# Shaping a Minibinder Against an Archaeal TfuA-like Protein

The target was an archaeal TfuA-like core domain-containing protein: MEKKMKARAVIFTGNSISHEDAKKILRANYQPPVRRFQLEKFVQQGYKVIGIIDGIFFDRAAVGHREILSALNAGVKVVGGASMGALRASELDTHGMVGVGKVYEWYRDGVIESDDEVAVSTNPDTFEPISVPLVNIRETLKAALDTGLVSEKEHNALLDLAINTYYPDRSYLGLTKEGGKKGLIPKEKGKQLLDFCLNSEVDIKRQDAVLVLETVKKLIEEA

The starting binder was a 94-residue miniprotein: GEEEERAIIAQFQRVLRPMKSYIKHFLRYGSEDGDDDKSIEGVAKDPYFQLNLDHLIDTLKEKRRSPIYDILLSLAREFMEEQGLDFEEFKRKI

Predicted structure:
């Protein structure tokens, strides 16, 4: 009788992909970015799959390594990507956590190391991002280079500026304005680059979040 | 072969990388148990940390007669000494 009912899944997300958009891809229980001690109740309620996309960074409340291990040891499939999920999967994939996406691969392979790469500030009520994650800035500036909008020198200088900007202050507006002010790009190019970044952003966190949802969907269907 | 040996060394280092990160997190925010332990001695007893140490020990046991044994042991020694962990205790488990 349960053959038409999916195995139950819970997805923790907010800033990498909204609940509204995520529901278009996968029916699941959607929760805000994950915090420490939130996983056990879903394990005890019989959830078979946990998807971790977003979570709390730089805080004692960050989801714990041992609580994810406990879920895995209870036979729960845990899939991570995009943000907190990518970082934890890179730390726990050797213990059975499933990591997906480019951000996970970059952490796994040591291409990126800092939590700062994926961290964003968010609206506390909606969880919508206020700042732009460094991984998105990296990919978007690469796209600007590939299309010829910036030279390699301009790309490298702008990227260095972004890296050295405190993560809640990262924005395409700030990056292009400061880049022009510091002479890293011609001032007349600033508006063109800003328009490119806003209209042609490579949103790698969102792309990876979609992969998490698709992976969970597949796991539910195979169960 | 040499390719297989390089992959084993790389995997060993990939276990060490998150262990370093975990130590920094633990020293700053403490145990997941909430007992306010923020010491390296507390890290050494932590179940996640111990699971990763066991992984390293198993690899070293498996490769005891391999040409890469000394390389792997050196990586573990360097890691433990850098972090203030007891390498001789670790070595005795191999």
């Amino acid at each position: 009788m349960e053959k038409k009912m999916k195995a139950r899944a819970v997805i923790f997300t907010g800033n990498s992909i909204s609940h509204e958009d995520a529901k278009k891809i996968l029916r699941a229980n959607y929760q805000p970015p994950v915090r420490r001690f939130q996983l056990e109740k879903f394990v005890q309620q019989g959830y078979k799959v946990i998807g971790i996309i977003d979570g709390i960074f730089f805080d004692r409340a960050a989801v714990g390594h041992r609580e994810i291990l406990s879920a895995l040891n209870a036979g729960v499939k845990v899939v991570g990507g995009a943000s907190m999920g990518a970082l934890r999967a890179s730390e726990l994939d050797t213990h059975g956590m499933v990591g997906v996406g480019k951000v996970y691969e970059w952490y796994r392979d040591g291409v990126i190391e800092s939590d700062d790469e994926v961290a964003v500030s968010t609206n506390p009520d909606t969880f919508e991002p206020i700042s732009v994650p460094l991984v998105n800035i990296r990919e978007t500036l690469k796209a600007a280079l590939d299309t010829g909008l910036v030279s390699e020198k301009e790309h490298n200088a702008l990227l260095d500026l972004a890296i050295n900007t405190y993560y809640p202050d990262r924005s395409y507006l700030g990056l292009t304005k400061e880049g022009g002010k510091k002479g890293l790009i011609p001032k007349e190019k600033g508006k063109q680059l800003l328009d490119f970044c806003l209209n042609s952003e490579v949103d790698i966190k969102r792309q990876d979040a979609v992969l998490v949802l698709e992976t969970v969907k597949k796991l539910i269907e195979e169960a | 072969g040499e390719e297989e040996e390089r992959a084993i060394i790389a995997q060993f280092q990939r276990v060490l990388r998150p262990m370093k990160s975990y130590i920094k997190h633990f020293l700053r925010y403490g145990s997941e148990d909430g007992d306010d332990d923020k010491s390296i001695e507390g890290v050494a007893k932590d179940p996640y940390f111990q699971l990763n140490l066991d992984h390293l020990i198993d690899t070293l046991k498996e490769k005891r007669r391999s040409p890469i044994y000394d390389i792997l042991l050196s990586l573990a020694r360097e890691f433990m000494e850098e972090q203030g962990l007891d390498f001789e205790e670790f070595k005795r488990k191999i």

The site combined target helices spanning H65 to L69, L87 to L92 and Y107 to D109 with their neighbouring loops. The binder's first helix ran from target R108 past E91 to F58. The following binder loop met target R66, and the third helix lay against target L69, L92 and H95.

All structures and changes in binding described here were computed, and none was measured. Each candidate was made from the parent sequence, the best design up to that point, and compared with it.

## The third helix and the flanking arginine contacts

The first candidate was R17K+D33E+Y48H. Binder R17 had hydrogen-bonded to the backbone of target R108, and binder D33 had formed a salt bridge with target R66. Binder Y48, in the third helix, had rested on target H65, L69 and L92 while bonding to the E91 backbone. The predicted loss was large. No reliable binding pose emerged, and the three effects could not be separated.

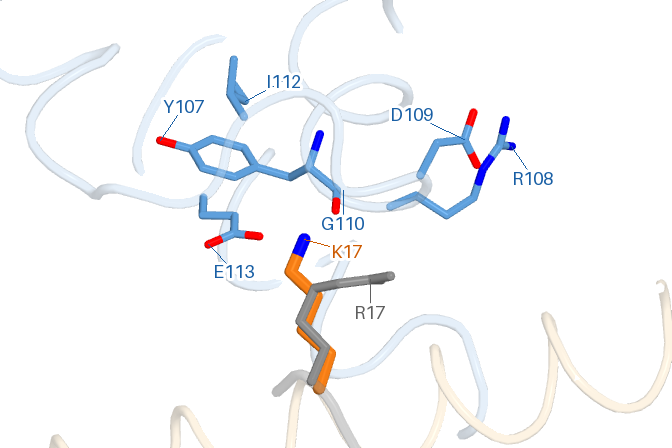
R17K is overlaid on the parent's pose near target R108 and G110, with the old side chain gray, the new one orange and target residues blue. Only one of the repeated predictions is pictured each time, with dashes for its possible hydrogen bonds; only those that persist from model to model count as bonds in the text.

Y22T+L51I+H55N altered a first-helix tyrosine lying against target H65, a third-helix leucine against target L69 and H95, and a histidine that grazed target T94 and H95. It underperformed badly in silico and could not be placed confidently. Lost packing was a plausible cause, though no single substitution could be blamed.

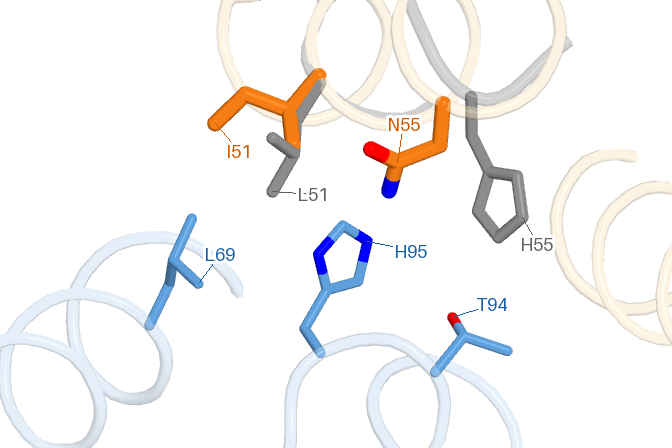
L51I and H55N are shown with target L69, T94 and H95.

R17S shortened the first-helix arginine that reached target G110 and the R108 backbone. It was expected to hurt. Serine made no lasting contact, probably for lack of reach, and binder Y29 lost its hydrogen bond to the backbone of target F58.

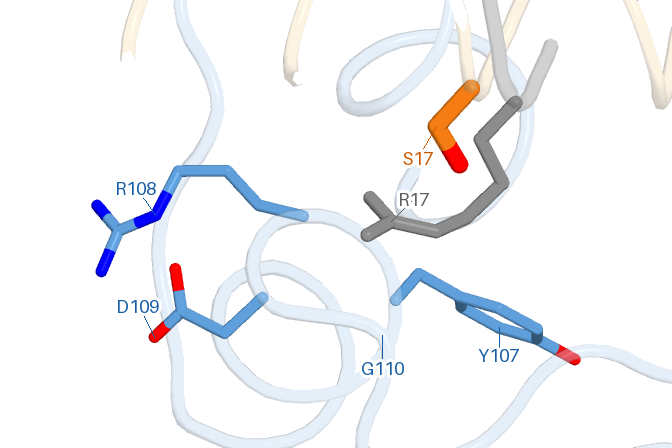
R17S is shown beside target Y107 to G110.

One turn away, R14D reversed the charge of a residue that lay against target R108, another arginine. The result was a predicted loss. Aspartate only brushed target T94, and although some packing appeared along the helix, binder Y29 lost a hydrogen bond to target R60. Removing the repulsion apparently did not make up for the lost contacts.

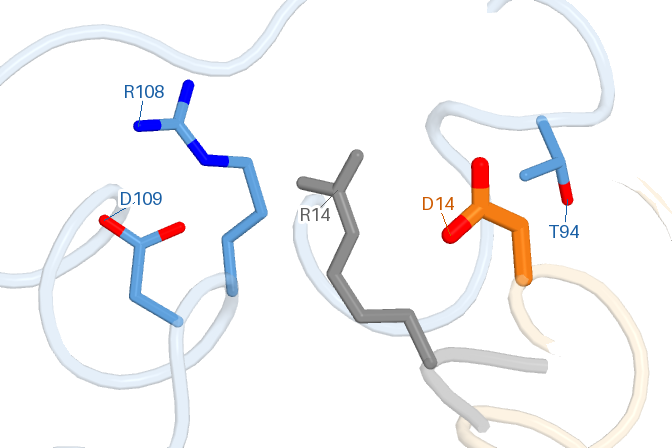
R14D appears with target T94, R108 and D109.

Y48T put a small, branched residue in place of the ring seated among target H65, L69 and L92. It was predicted to be strongly deleterious. The model found no dependable pose, suggesting that the ring anchored the interface.

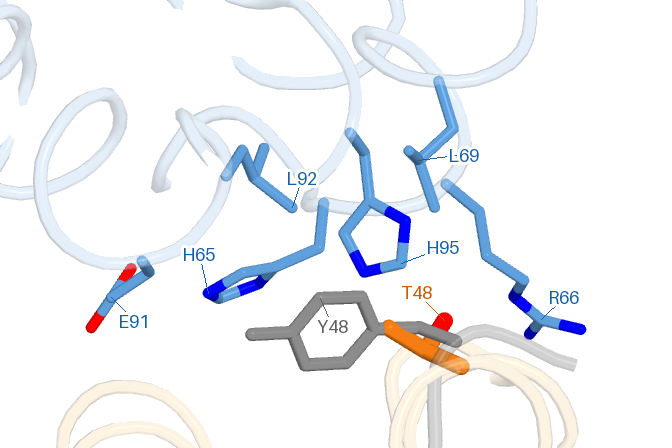
Y48T is shown among target H65, L69, E91 and L92.

Y48W offered the same patch a larger ring, replacing the tyrosine that also bonded to the backbone of target E91. This candidate underperformed in silico. Tryptophan lay against target H65, R66, L69 and L92, but the hydrogen bond was gone, and binder L51 lost its packing against target L69. Aromatic bulk seemed to supply only part of what tyrosine provided.

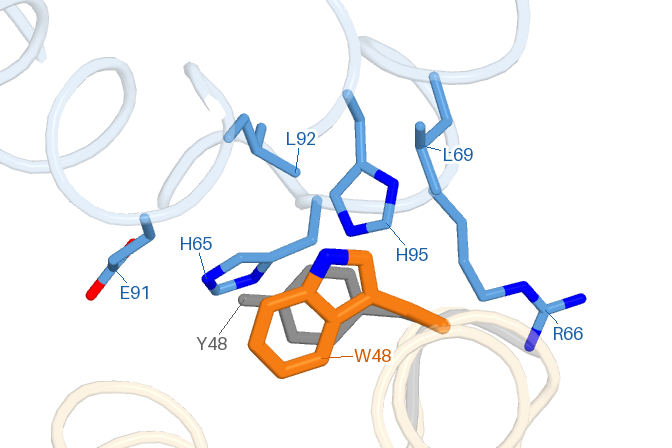
Y48W is drawn with target H65, R66, L69 and L92.

Y48S retained a hydroxyl group but removed the ring that touched target H65, L69 and L92. A large predicted loss followed, with no credible pose. Serine was presumably too short either to fill the space or to put its hydroxyl where tyrosine's had been.

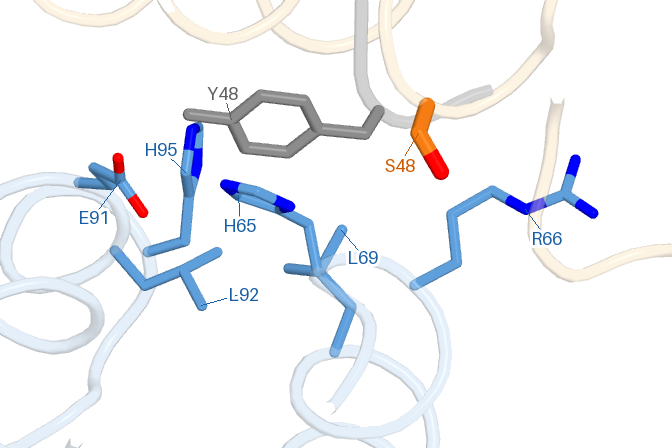
Y48S is overlaid on the parent's pose near target H65, L69, E91 and L92.

R14W+Y48A+L51W placed tryptophans at the positions facing target R108 and target L69 and H95, and cut the tyrosine against target L92 down to alanine. It was expected to hurt severely, and its placement was uncertain. Given the other small residues tried at position 48, Y48A may have been enough, but it was not isolated.

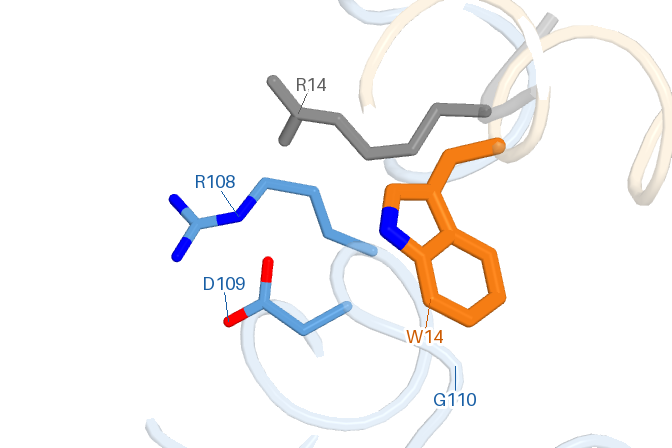
R14W is overlaid on the parent's pose beside target R108, D109 and G110.

## The acidic loop

D33W exchanged the loop aspartate paired with target R66 for an aromatic residue. It was predicted to be deleterious. Tryptophan leaned on the arginine, but packing evidently did not replace the salt bridge. Binder Y29 also lost its hydrogen bonds to target F58 and R60.

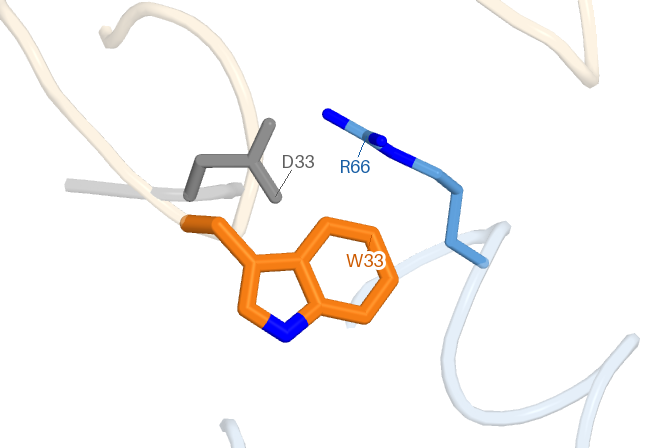
D33W is shown next to target R66.

## The face of the first helix

R14L, still made from the starting sequence, replaced the arginine against target R108 with a hydrophobic residue. It brought a predicted loss. Leucine hardly reached R108, and the gains elsewhere, including a salt bridge from binder K24 to target E113, came with lost packing at binder Y29 and L51. As with aspartate, removing the positive charge seemed insufficient without a substantial contact in its place.

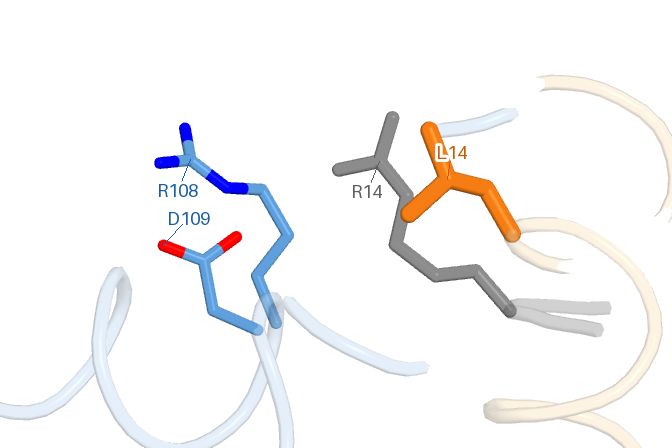
R14L appears beside target R108 and D109.

P18A replaced a proline that sat within the first helix, against target E91. It was predicted to be beneficial and became the parent sequence. Alanine kept that contact, while binder S21, H25 and Y48 gained packing against target E91, H65 and H95, respectively. Proline lacks the amide hydrogen needed for helical hydrogen bonding, so alanine may have allowed a more regular helix to settle onto the target.

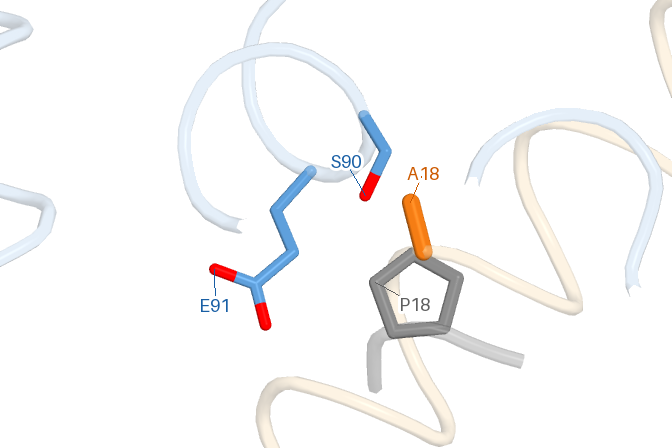
P18A is shown with target S90 and E91.

S21M lengthened a serine that now touched and hydrogen-bonded to target E91. The candidate underperformed its new parent in silico. Methionine only skimmed target L87, S90, E91, Y107 and E113. Despite new polar contacts at binder Y29 and E32, trading a hydrogen bond for loose hydrophobic contact appeared unfavorable on this largely polar surface.

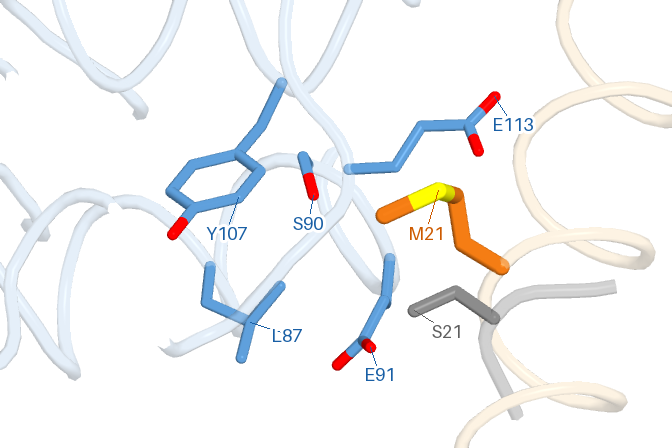
S21M is drawn with target L87, S90, E91, Y107 and E113.

S21N+H25E+F26Y changed that serine again, along with a histidine against target H65 and a phenylalanine with no persistent target contact. The combination gave a predicted gain, and all three substitutions were carried forward. Binder E25 formed a salt bridge with target R88, though it also approached the like charge of target E91. Binder N21 touched E91 only lightly, and Y26 stayed unengaged. Farther along, binder Q11 bonded to target T94, and binder R14 paired with target D109. The E25 salt bridge was an attractive explanation, but no candidate tested it alone.

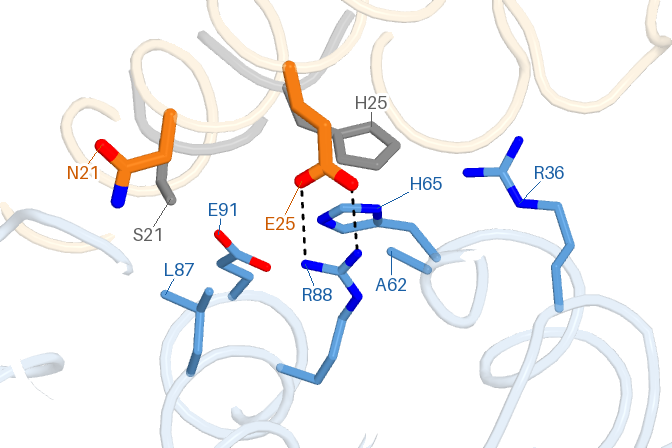
H25E and S21N are shown with target H65, R88 and E91.

N21A removed the amide that lay in light contact with target E91. It was expected to hurt. Alanine grazed E91 in the same way, while binder Q11 lost its bond to target T94 and binder Y29 its hold on target F58. The local contacts did not explain the result.

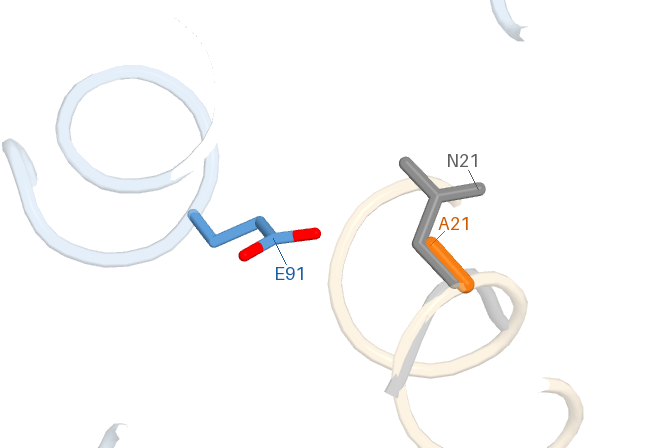
N21A appears next to target E91.

R14Q put a neutral amide in place of the arginine that lay against target R108 and now paired with D109. It outperformed the parent sequence in silico and succeeded it. Glutamine preserved the packing against target R108 and hydrogen-bonded to target D93 and the S90 backbone, while binder N21 gained a bond to target E91. Unlike aspartate and leucine, which were tested in an earlier background, glutamine removed the like charge while staying engaged, which probably accounted for the difference.

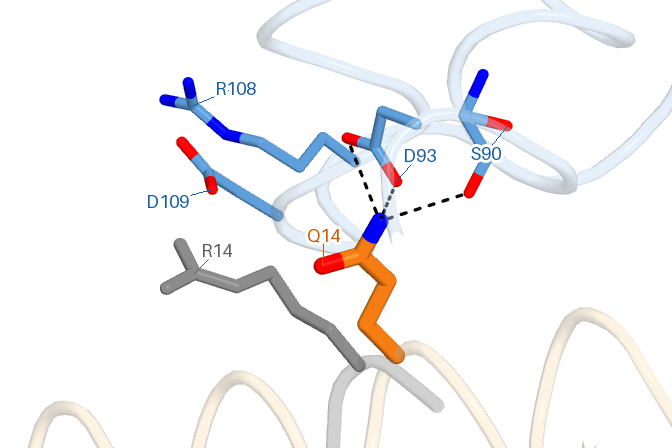
R14Q is shown among target S90, D93, R108 and D109.

A18K introduced a long, positive side chain where alanine rested on target E91. The predicted loss was large. Lysine kept that contact, formed a salt bridge with target D93 and bonded to target T94. However, binder Q14 lost its bonds to target S90 and D93, and binder Q11 its packing on T94. Lysine seemed to win its contacts by taking partners from its neighbours.

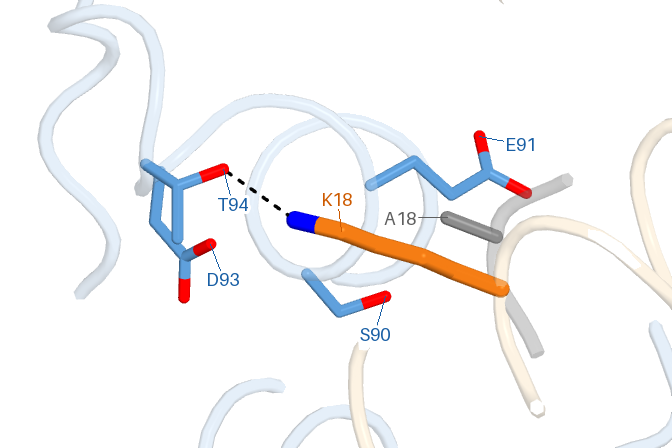
A18K is drawn with target S90, E91, D93 and T94.

## Contacts near target F58 and L69

R28K exchanged one positive residue for another late in the first helix, where arginine scarcely reached target F58. It was predicted to be neutral and was not kept. Lysine made the same glancing contact, so little was probably at stake.

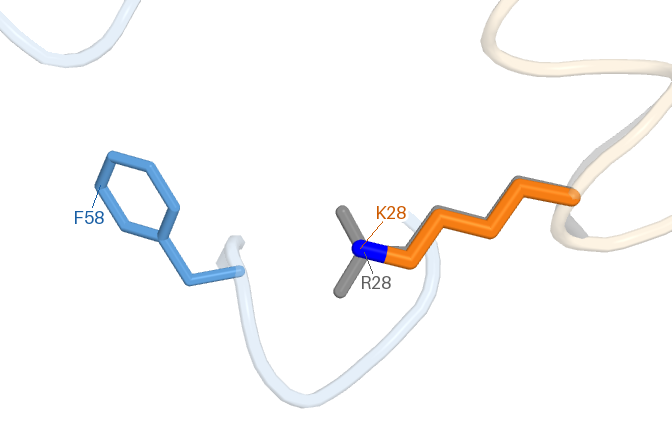
R28K is shown beside target F58.

L51I moved the branch point of the third-helix side chain lying against target L69 and H95. Predicted binding was essentially unchanged, and the parent sequence stood. Isoleucine kept both contacts. This suggested that the earlier loss with Y22T+L51I+H55N arose from the other substitutions or their combination, although the background had since changed.

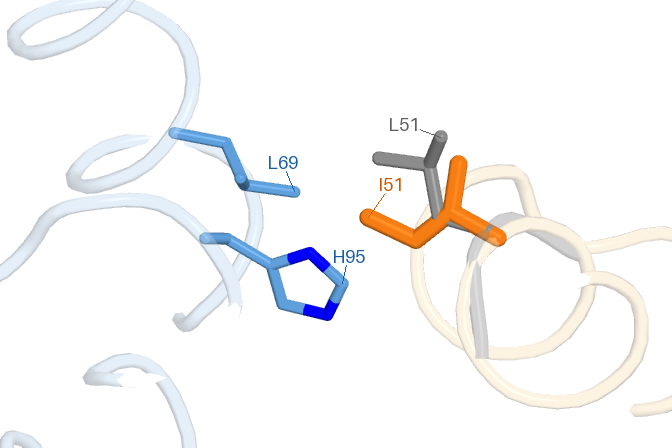
L51I appears with target L69 and H95.

## The interface as a whole

The best design carried R14Q+P18A+S21N+H25E+F26Y and far outperformed the start in silico, with a confidently modelled interface. Its sequence was: GEEEERAIIAQFQQVLRAMKNYIKEYLRYGSEDGDDDKSIEGVAKDPYFQLNLDHLIDTLKEKRRSPIYDILLSLAREFMEEQGLDFEEFKRKI

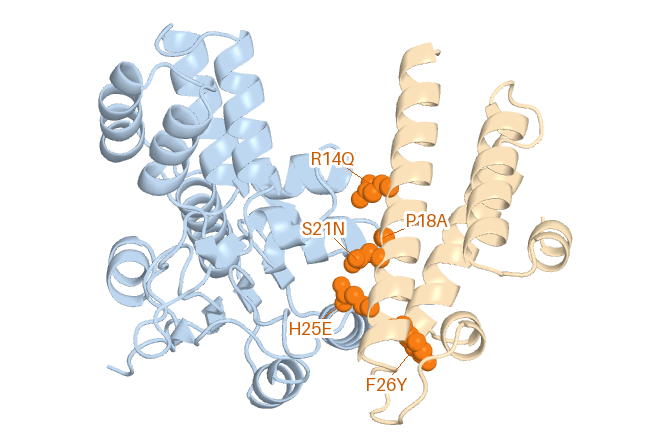
The final complex shows the target in pale blue and the binder in pale orange, with side chains that differ from the start as orange spheres.

The predictions favored tyrosine at binder position 48, where it covered target H65, L69 and L92 and bonded to the E91 backbone. Leucine or isoleucine served beside it at position 51. In the loop, binder E32, D33 and D46 gathered around target R66, although only D33 was tested alone.

Along the first helix, the predictions favored glutamine at 14 to reach target S90, D93 and R108, arginine at 17 to reach the R108 backbone, and alanine at 18. Position 21 suited a small polar residue facing target E91. Glutamate at 25, facing target R88, was supported only as part of a combination.

The changes to avoid, by these predictions, were replacing binder Y48, especially with a small residue, shortening R17 to serine, and trading the D33 charge for aromatic bulk. Aspartate or leucine at 14, methionine or alanine at 21, and lysine at 18 were also disfavored. On this target, a new contact was not expected to help if it cost better ones nearby.